# Editing an antibody Fv against a bacterial tRNA-specific adenosine deaminase

The binder covers the N-terminal tip of this bacterial tRNA-specific adenosine deaminase, a largely hydrophobic face of the helix that follows, and a neighbouring strand. All structures and changes in binding here are predictions, and none has been measured.

Target sequence: MRASWDEYFMQIAEIVKTRSTCLRRQVGAVIVKDNRIITTGYNGAPSGLKHCTELGGCERERLGVPSGQRHELCRALHAEQNAIIQAAKLGISTDGGTIYITLQPCVICSKMLINAGIKRIVHKGEYPDELSQKILAEAEIEITVMPD

Starting Fv: VH: EVQLQESGPSLVKPSQTLSLTCSVTGDIVSRNIWSWIRKFPGNKLEYMGYIDNDGNTDYHPSLKSRISITRDTSKNQYYLQLNSVTTEDTATYYCASFSLEVWGAGTTVTVSS VL: DIVLTQSPATLSVTPGDSVSLSCRASQSVEILLHWYQQKSHESPRLLIKYSFLRASGIPSRFSGSGSGTDFTLSINSVETEDFGMYFCQQLFGGPFTFGGGTKLEIK

Predicted complex (target, then binder):
Amino acid sequence: MRASWDEYFMQIAEIVKTRSTCLRRQVGAVIVKDNRIITTGYNGAPSGLKHCTELGGCERERLGVPSGQRHELCRALHAEQNAIIQAAKLGISTDGGTIYITLQPCVICSKMLINAGIKRIVHKGEYPDELSQKILAEAEIEITVMPD
Amino acid sequence: EVQLQESGPSLVKPSQTLSLTCSVTGDIVSRNIWSWIRKFPGNKLEYMGYIDNDGNTDYHPSLKSRISITRDTSKNQYYLQLNSVTTEDTATYYCASFSLEVWGAGTTVTVSS
Amino acid sequence: DIVLTQSPATLSVTPGDSVSLSCRASQSVEILLHWYQQKSHESPRLLIKYSFLRASGIPSRFSGSGSGTDFTLSINSVETEDFGMYFCQQLFGGPFTFGGGTKLEIK
Repeated sequence: MRASWDEYFMQIAEIVKTRSTCLRRQVGAVIVKDNRIITTGYNGAPSGLKHCTELGGCERERLGVPSGQRHELCRALHAEQNAIIQAAKLGISTDGGTIYITLQPCVICSKMLINAGIKRIVHKGEYPDELSQKILAEAEIEITVMPD
Repeated sequence: EVQLQESGPSLVKPSQTLSLTCSVTGDIVSRNIWSWIRKFPGNKLEYMGYIDNDGNTDYHPSLKSRISITRDTSKNQYYLQLNSVTTEDTATYYCASFSLEVWGAGTTVTVSS
Repeated sequence: DIVLTQSPATLSVTPGDSVSLSCRASQSVEILLHWYQQKSHESPRLLIKYSFLRASGIPSRFSGSGSGTDFTLSINSVETEDFGMYFCQQLFGGPFTFGGGTKLEIK
């Protein structure tokens, strides 16, 4: 049954998320092809830069930025972004893959997943925002929302 | 509580087919993913393959031409078949859950004339 | 295939000692590495999942660490029941592979 594989890979994404250095929200992602993991990712600062935990805090919080504003001030990449970029760095194709994410993808990540050739998204959290739903449906990407 | 038990011959002649049974209790064989692993003399472990809840299989590439993993839902069992065995297939064979948290007791199979 | 190299091959210790066992992967397996214990005439027992997470029922004297290519299993204050074989296993690449084992023995 497809649920047994989805449970297995989502459990791994949950474990990957525990490595996130983000002080606000931890997210994990796993990309799978043919029931084999090809990459993982968690949200965190670009490779080689200090993480928020090493700097002693979130830069948006230090600067007093109101919630929902100035997202460009966060130095962290999203889990799904890091998973795609890791595949690129390793020379591994994500085309035809399924991604497991511990939180719904935002619209930017949804666009990136489409162009990475992802055919199925399995995620926890809320259903994606209205624009994300629309572009993912237009791209004929299968979405499965797993209960928390 | 899930329990796994291997059964089958302890001696198989070269060129014959090795057939093992794993009996599953505490779970339904078609609901999970089940593995076969073997341990050679000298403590080398090899992951042989699995059968998933839809009946799809995946095998170690070195075994792909001669291995078959199947199941029988009515008996709540899954099976290993390894064709054309040689003395190099002498090992202790284990069935296990895919997560490898639950293992059978193991059965030692010797391939000898 | 991803090769896992365990060292040392044999580790002789007195009960009460603290020890570290090494597993090195030929390429990154991220955190997708498990540790198993196998005592004579027993099946393997899962100790550590995903590099650092103790499996259910495993005593706190066992711990794991590492990511990428270098992994460590630590046993603080070895007890007599801990002697046996220890294996690492990666589940990142296909096929899944095991290390050659470390024998922990009394001395």

H: and L: mark heavy and light chain residues, and unprefixed residues belong to the target. Numbering runs sequentially along each chain, without an antibody scheme. Each round edits the incumbent, meaning the best design so far.

## Round 1: H:R31K

H:R31, in CDR-H1, only grazes S4. Upon H:R31K, the complex is predicted to form about as readily, so the incumbent stays.

Lysine grazes S4 too, while H:N53 trades its hydrogen bond to the M1 backbone for packing on S4. Swapping one long cation for another at the rim apparently matters little.

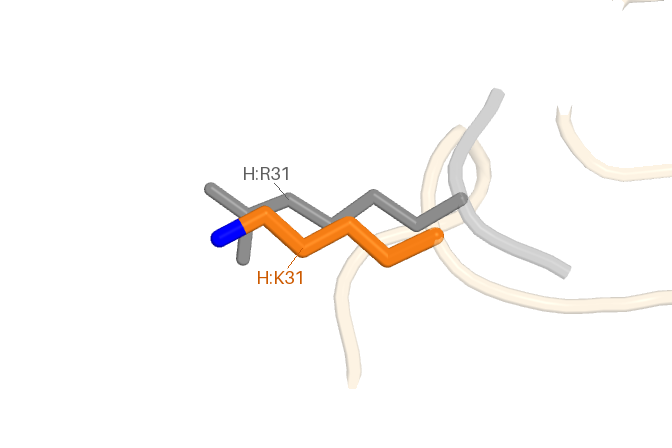
H:R31K, with no target residue near enough to draw; close-ups show old side chains in gray, new ones in orange and target residues in blue. Only one of the repeated predictions is pictured each time, with dashes for its possible hydrogen bonds; the text counts only contacts that most of the models share.

## Round 2: H:D52Q and L:F52I

H:D52, in CDR-H2, hydrogen-bonds to W5 and packs against it, while L:F52, in CDR-L2, rests on I15. With these edits, predicted affinity falls sharply, and both are dropped.

No reliable pose emerges. Glutamine may be too long to keep the W5 bond, or isoleucine may cover I15 poorly, but the effects cannot be separated.

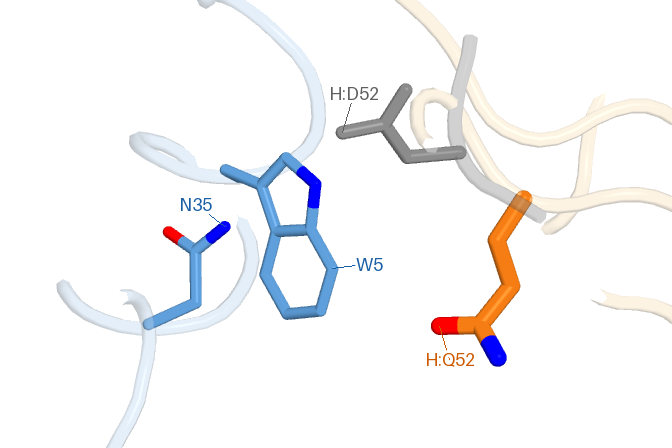
H:D52Q with target residues W5 and N35.

## Round 3: H:Y50F and L:F52D

H:Y50, in CDR-H2, packs on W5, and L:F52 on I15. This pair is expected to leave the binder holding the target less tightly, so neither is kept.

H:F50 still packs on W5. L:D52 leaves I15 for a salt bridge with R19, and L:L53 picks up I15. An exposed ion pair may be poor payment for aromatic packing, though the missing tyrosine hydroxyl could also matter.

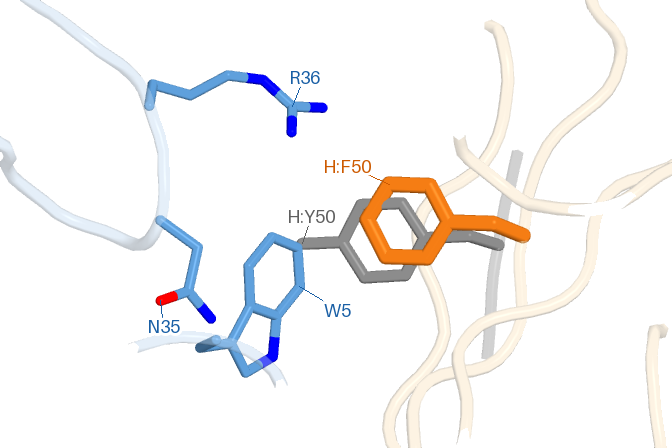
H:Y50F with target residues W5, N35 and R36.

## Round 4: H:D54W

H:D54, in CDR-H2, touches M1 and hydrogen-bonds to its backbone. By the model's reckoning, H:D54W is a weaker binder than the incumbent, which stays.

Tryptophan keeps both interactions and also reaches R2, while H:N53 gains S4. These contacts don't explain the decline, although losing a negative charge near R2 might.

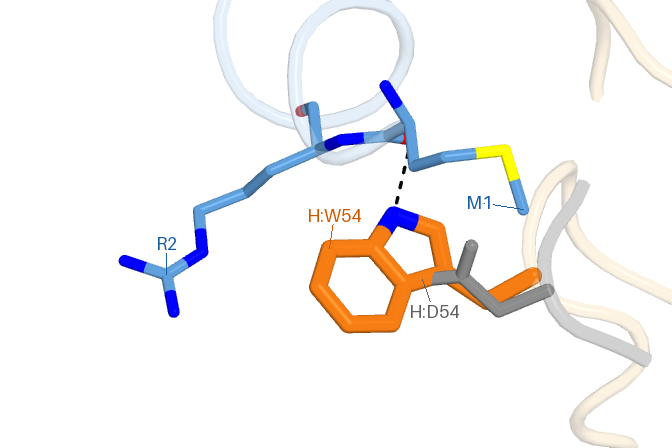
H:D54W with target residues M1 and R2.

## Round 5: H:N53Q and L:F92L

H:N53, in CDR-H2, packs on M1 and hydrogen-bonds to its backbone. L:F92, in CDR-L3, only brushes I37 and I38. Upon these edits, the modelled complex forms more readily, and this becomes the incumbent.

H:Q53 bonds to the A3 backbone instead, and L:L92 packs against both isoleucines. L:G93 gains a backbone-to-backbone hydrogen bond with I37, L:E30 packs on T39, and L:L53 meets I15. Leucine may let its loop settle against the strand, but this round cannot divide the credit.

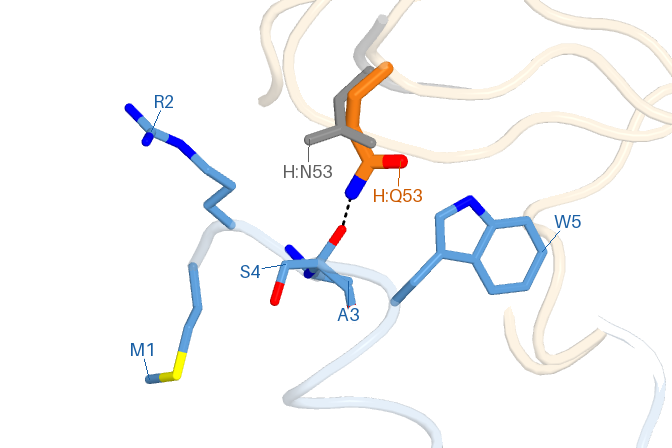
H:N53Q with the target's N-terminal stretch, M1 through W5.

## Round 6: L:L92V

L:L92 lies against I37 and I38. With L:L92V, affinity is expected to decrease, so leucine stays.

Valine only skims R36 and I37, and the bond between L:G93 and I37 disappears. The shorter side chain probably cannot fill the space beside the strand.

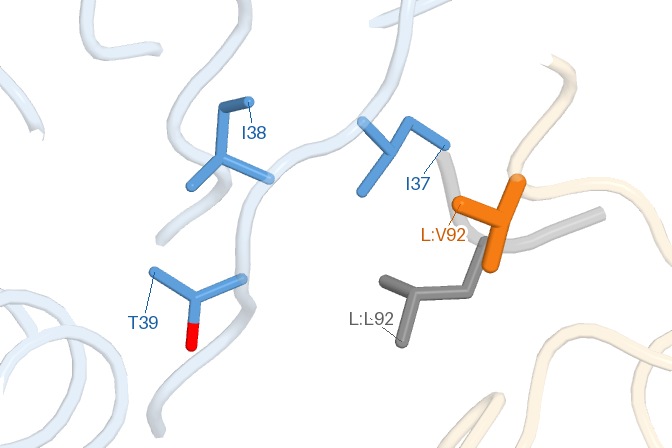
L:L92V with target residues I37, I38 and T39.

## Round 7: L:L92M and L:G93L

L:L92 packs on I37 and I38, while L:G93 bonds to the I37 backbone. Together, the edits are predicted to loosen binding, and both are discarded.

Methionine makes only glancing contact with the isoleucines, and L:L93 has no lasting contact, although H:D54 bonds to the M1 backbone. Methionine may fit less snugly, or the loop may need glycine's conformational freedom.

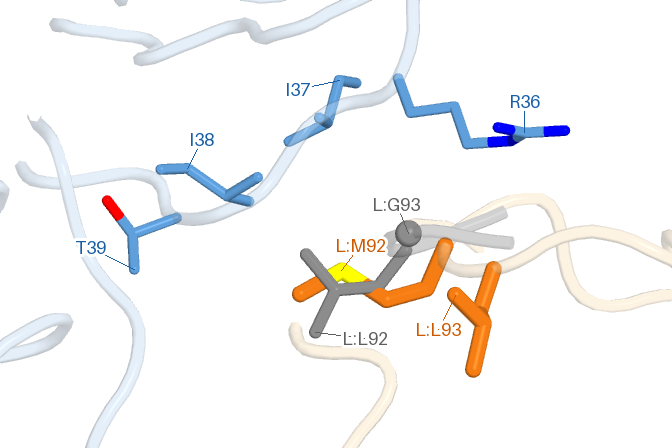
L:L92M and L:G93L with target residues R36 through T39.

## Round 8: H:I33L and L:L32R

H:I33, in CDR-H1, packs on W5, and L:L32, in CDR-L1, on I37 and T40. The model rates this variant a far weaker binder, so the incumbent holds.

It yields no dependable pose. Forcing arginine's charge against hydrophobic I37 is a plausible cause, though the leucine edit may contribute.

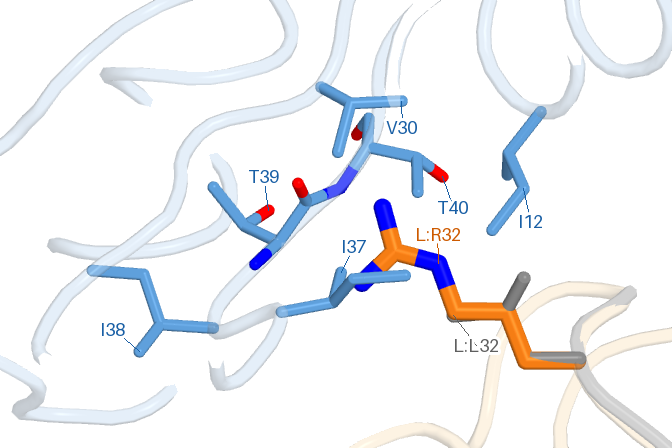
L:L32R laid onto the incumbent's pose, with target residues including I12, I37 and T40.

## Round 9: H:Y59F and L:Y50S

H:Y59, in CDR-H2, hardly reaches R36, whereas L:Y50, in CDR-L2, covers I12 and I15. Upon these edits, the complex is predicted to form far less readily, and neither carries forward.

The model cannot place this variant with confidence. Serine would leave the helix's isoleucines uncovered, making it the likelier culprit, but it is not tested alone.

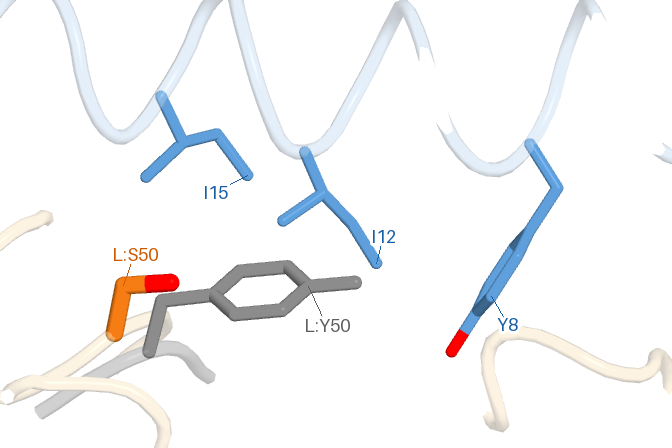
L:Y50S with target residues Y8, I12 and I15.

## Round 10: L:E30N

L:E30, in CDR-L1, packs on and hydrogen-bonds to T39 and T40, including the T40 backbone. With L:E30N, computed affinity drops steeply, so glutamate stays.

Asparagine keeps only a hydrogen bond to T40, and L:G93 loses its bond with I37. A shorter, neutral side chain probably cannot sustain this polar network.

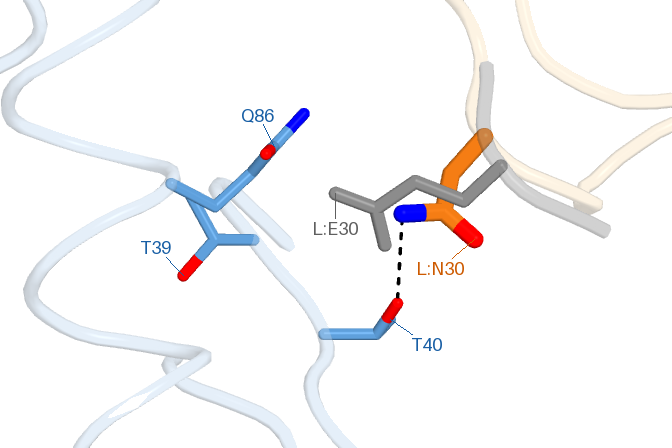
L:E30N with target residues T39, T40 and Q86.

## Round 11: L:I31S

L:I31, in CDR-L1, sits against I15, V16 and R19. L:I31S is expected to leave the binder gripping much less tightly, and it is dropped.

No trustworthy pose results. This single edit suggests that nonpolar bulk against the helix is important, and small, polar serine cannot supply it.

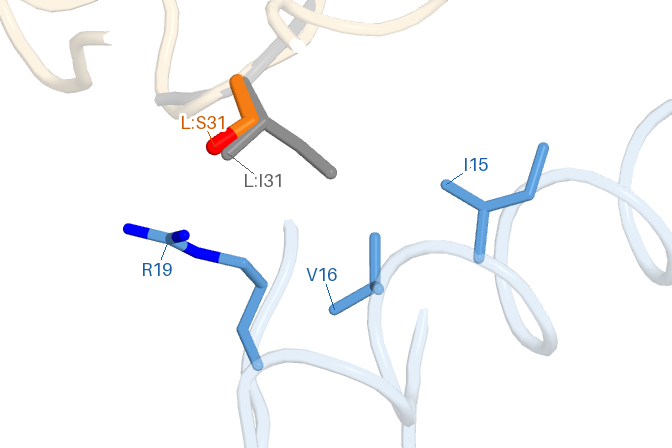
L:I31S laid onto the incumbent's pose, with target residues I15, V16 and R19.

## Round 12: L:L92F

This edit restores the starting phenylalanine where L:L92 packs on I37 and I38. By the model's reckoning, the variant binds more weakly, so leucine remains.

The ring packs on both isoleucines and L:L32 gains I12, yet the bond between L:G93 and I37 is lost again. Leucine therefore seems to help in its own right, perhaps because its shape lets the backbones meet.

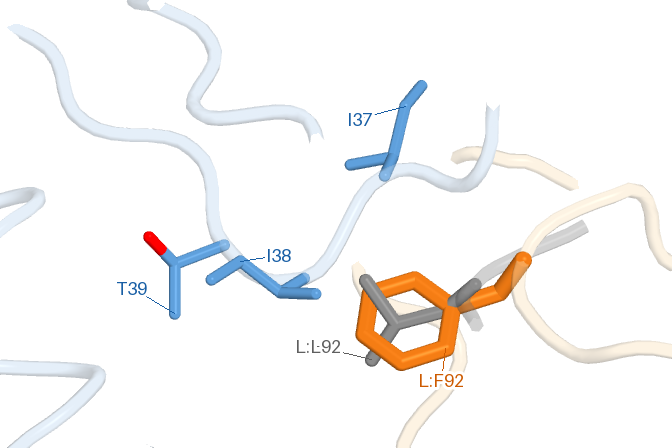
L:L92F with target residues I37, I38 and T39.

## Round 13: L:F96W

L:F96, in CDR-L3, has no persistent contact with the target. Upon L:F96W, the complex is predicted to form more readily, giving a new incumbent.

Tryptophan packs on R36, and the L:G93 backbone gains a hydrogen bond to that arginine. The larger ring likely bridges a gap and steadies R36, since indole is a good partner for a cationic side chain.

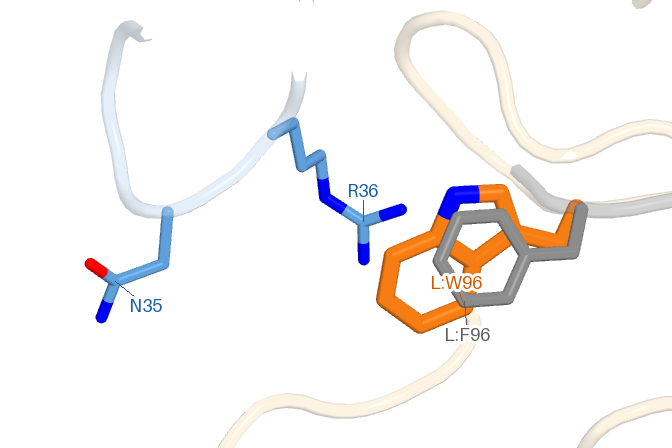
L:F96W with target residues N35 and R36.

## Round 14: L:F52Y

L:F52 now packs on I15 and R19. With L:F52Y, predicted affinity decreases, and phenylalanine is retained.

Tyrosine hydrogen-bonds to T18 but gives up that packing, and L:G93 loses its bond to R36. As with aspartate here, a polar contact seems not to repay the lost hydrophobic cover.

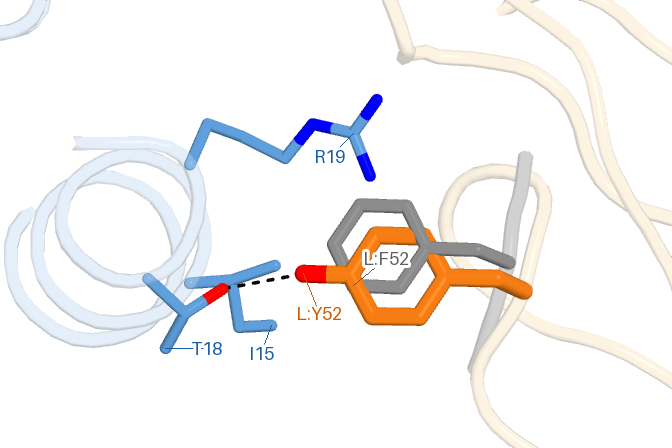
L:F52Y with target residues I15, T18 and R19.

## Round 15: H:N32E and H:I33F

In CDR-H1, H:N32 makes no steady contact and H:I33 packs on W5. The pair is expected to tighten binding, and both edits enter the incumbent.

H:E32 just brushes A3, while H:F33 spreads across A3, S4 and W5. The H:Q53 backbone also gains a hydrogen bond to R2. Broader aromatic packing is a likely explanation, but neither edit is tested alone.

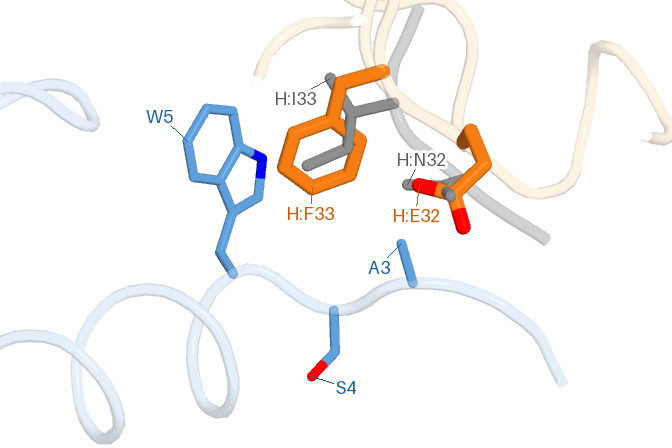
H:I33F and H:N32E with target residues A3, S4 and W5.

## Round 16: L:E30D and L:G94A

L:E30 packs on T39, T40 and Q86 and hydrogen-bonds to T40, including its backbone. L:G94, in CDR-L3, grazes R36. The model judges this variant a weaker binder, so the incumbent stands.

Aspartate keeps its hold on T40 but loses T39 and Q86, while alanine packs on R36. L:I31 loses V16, L:L92 loses I37, and L:G93 loses its R36 bond. Glutamate's reach may matter as well as its charge, though the added methyl could also disturb CDR-L3.

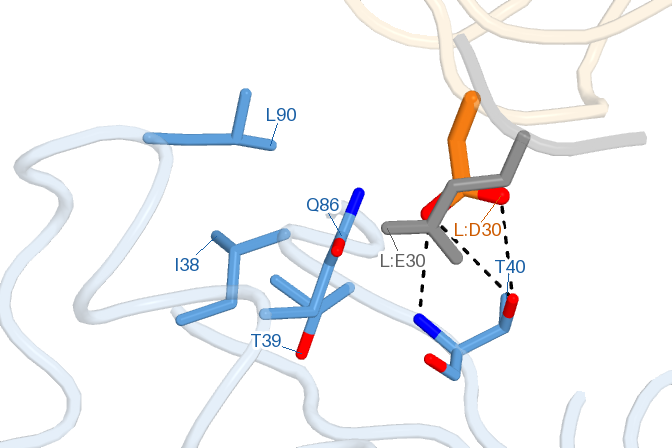
L:E30D with target residues including T39, T40 and Q86.

## The resulting design

The best design comes from round 15 and carries H:N32E, H:I33F, H:N53Q, L:F92L and L:F96W. It is predicted to bind far better than the start, with a confidently modelled interface.

Final Fv: VH: EVQLQESGPSLVKPSQTLSLTCSVTGDIVSREFWSWIRKFPGNKLEYMGYIDQDGNTDYHPSLKSRISITRDTSKNQYYLQLNSVTTEDTATYYCASFSLEVWGAGTTVTVSS VL: DIVLTQSPATLSVTPGDSVSLSCRASQSVEILLHWYQQKSHESPRLLIKYSFLRASGIPSRFSGSGSGTDFTLSINSVETEDFGMYFCQQLLGGPWTFGGGTKLEIK

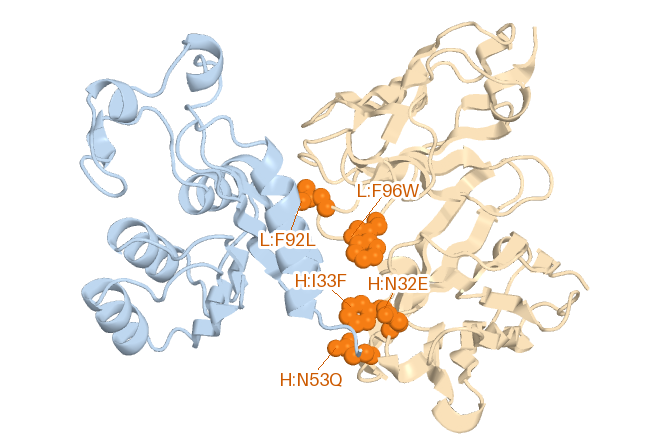
The final complex, with the target in pale blue, the binder in pale orange and the side chains that differ from the start as orange spheres.

## What this target wants

At the N-terminus, the predictions favor surrounding W5 with aromatics (H:F33, H:Y50 and H:F98) and a hydrogen-bonding partner, H:D52. H:Q53 bonds to R2 and A3, and H:D54 forms a salt bridge with R2.

Along the helix, they favor hydrophobic cover for I12, I15, V16 and R19, supplied by L:I31, L:Y50, L:F52 and L:L53. On the strand, they favor leucines at L:32 and L:92, with glycine at L:93 making backbone bonds. R36 takes a large ring, L:W96, and an acid, H:D58, while T39 and T40 suit the long carboxylate of L:E30.

The predictions discourage shortening L:E30, making L:I31 small and polar, trading L:F52's packing for polar contacts, and replacing L:L92 with a smaller or bulkier side chain. Extra contact alone is no guarantee, as tryptophan at H:54 shows. Paired edits also cast doubt, less firmly, on a charge at L:32 and on removing the ring at L:50.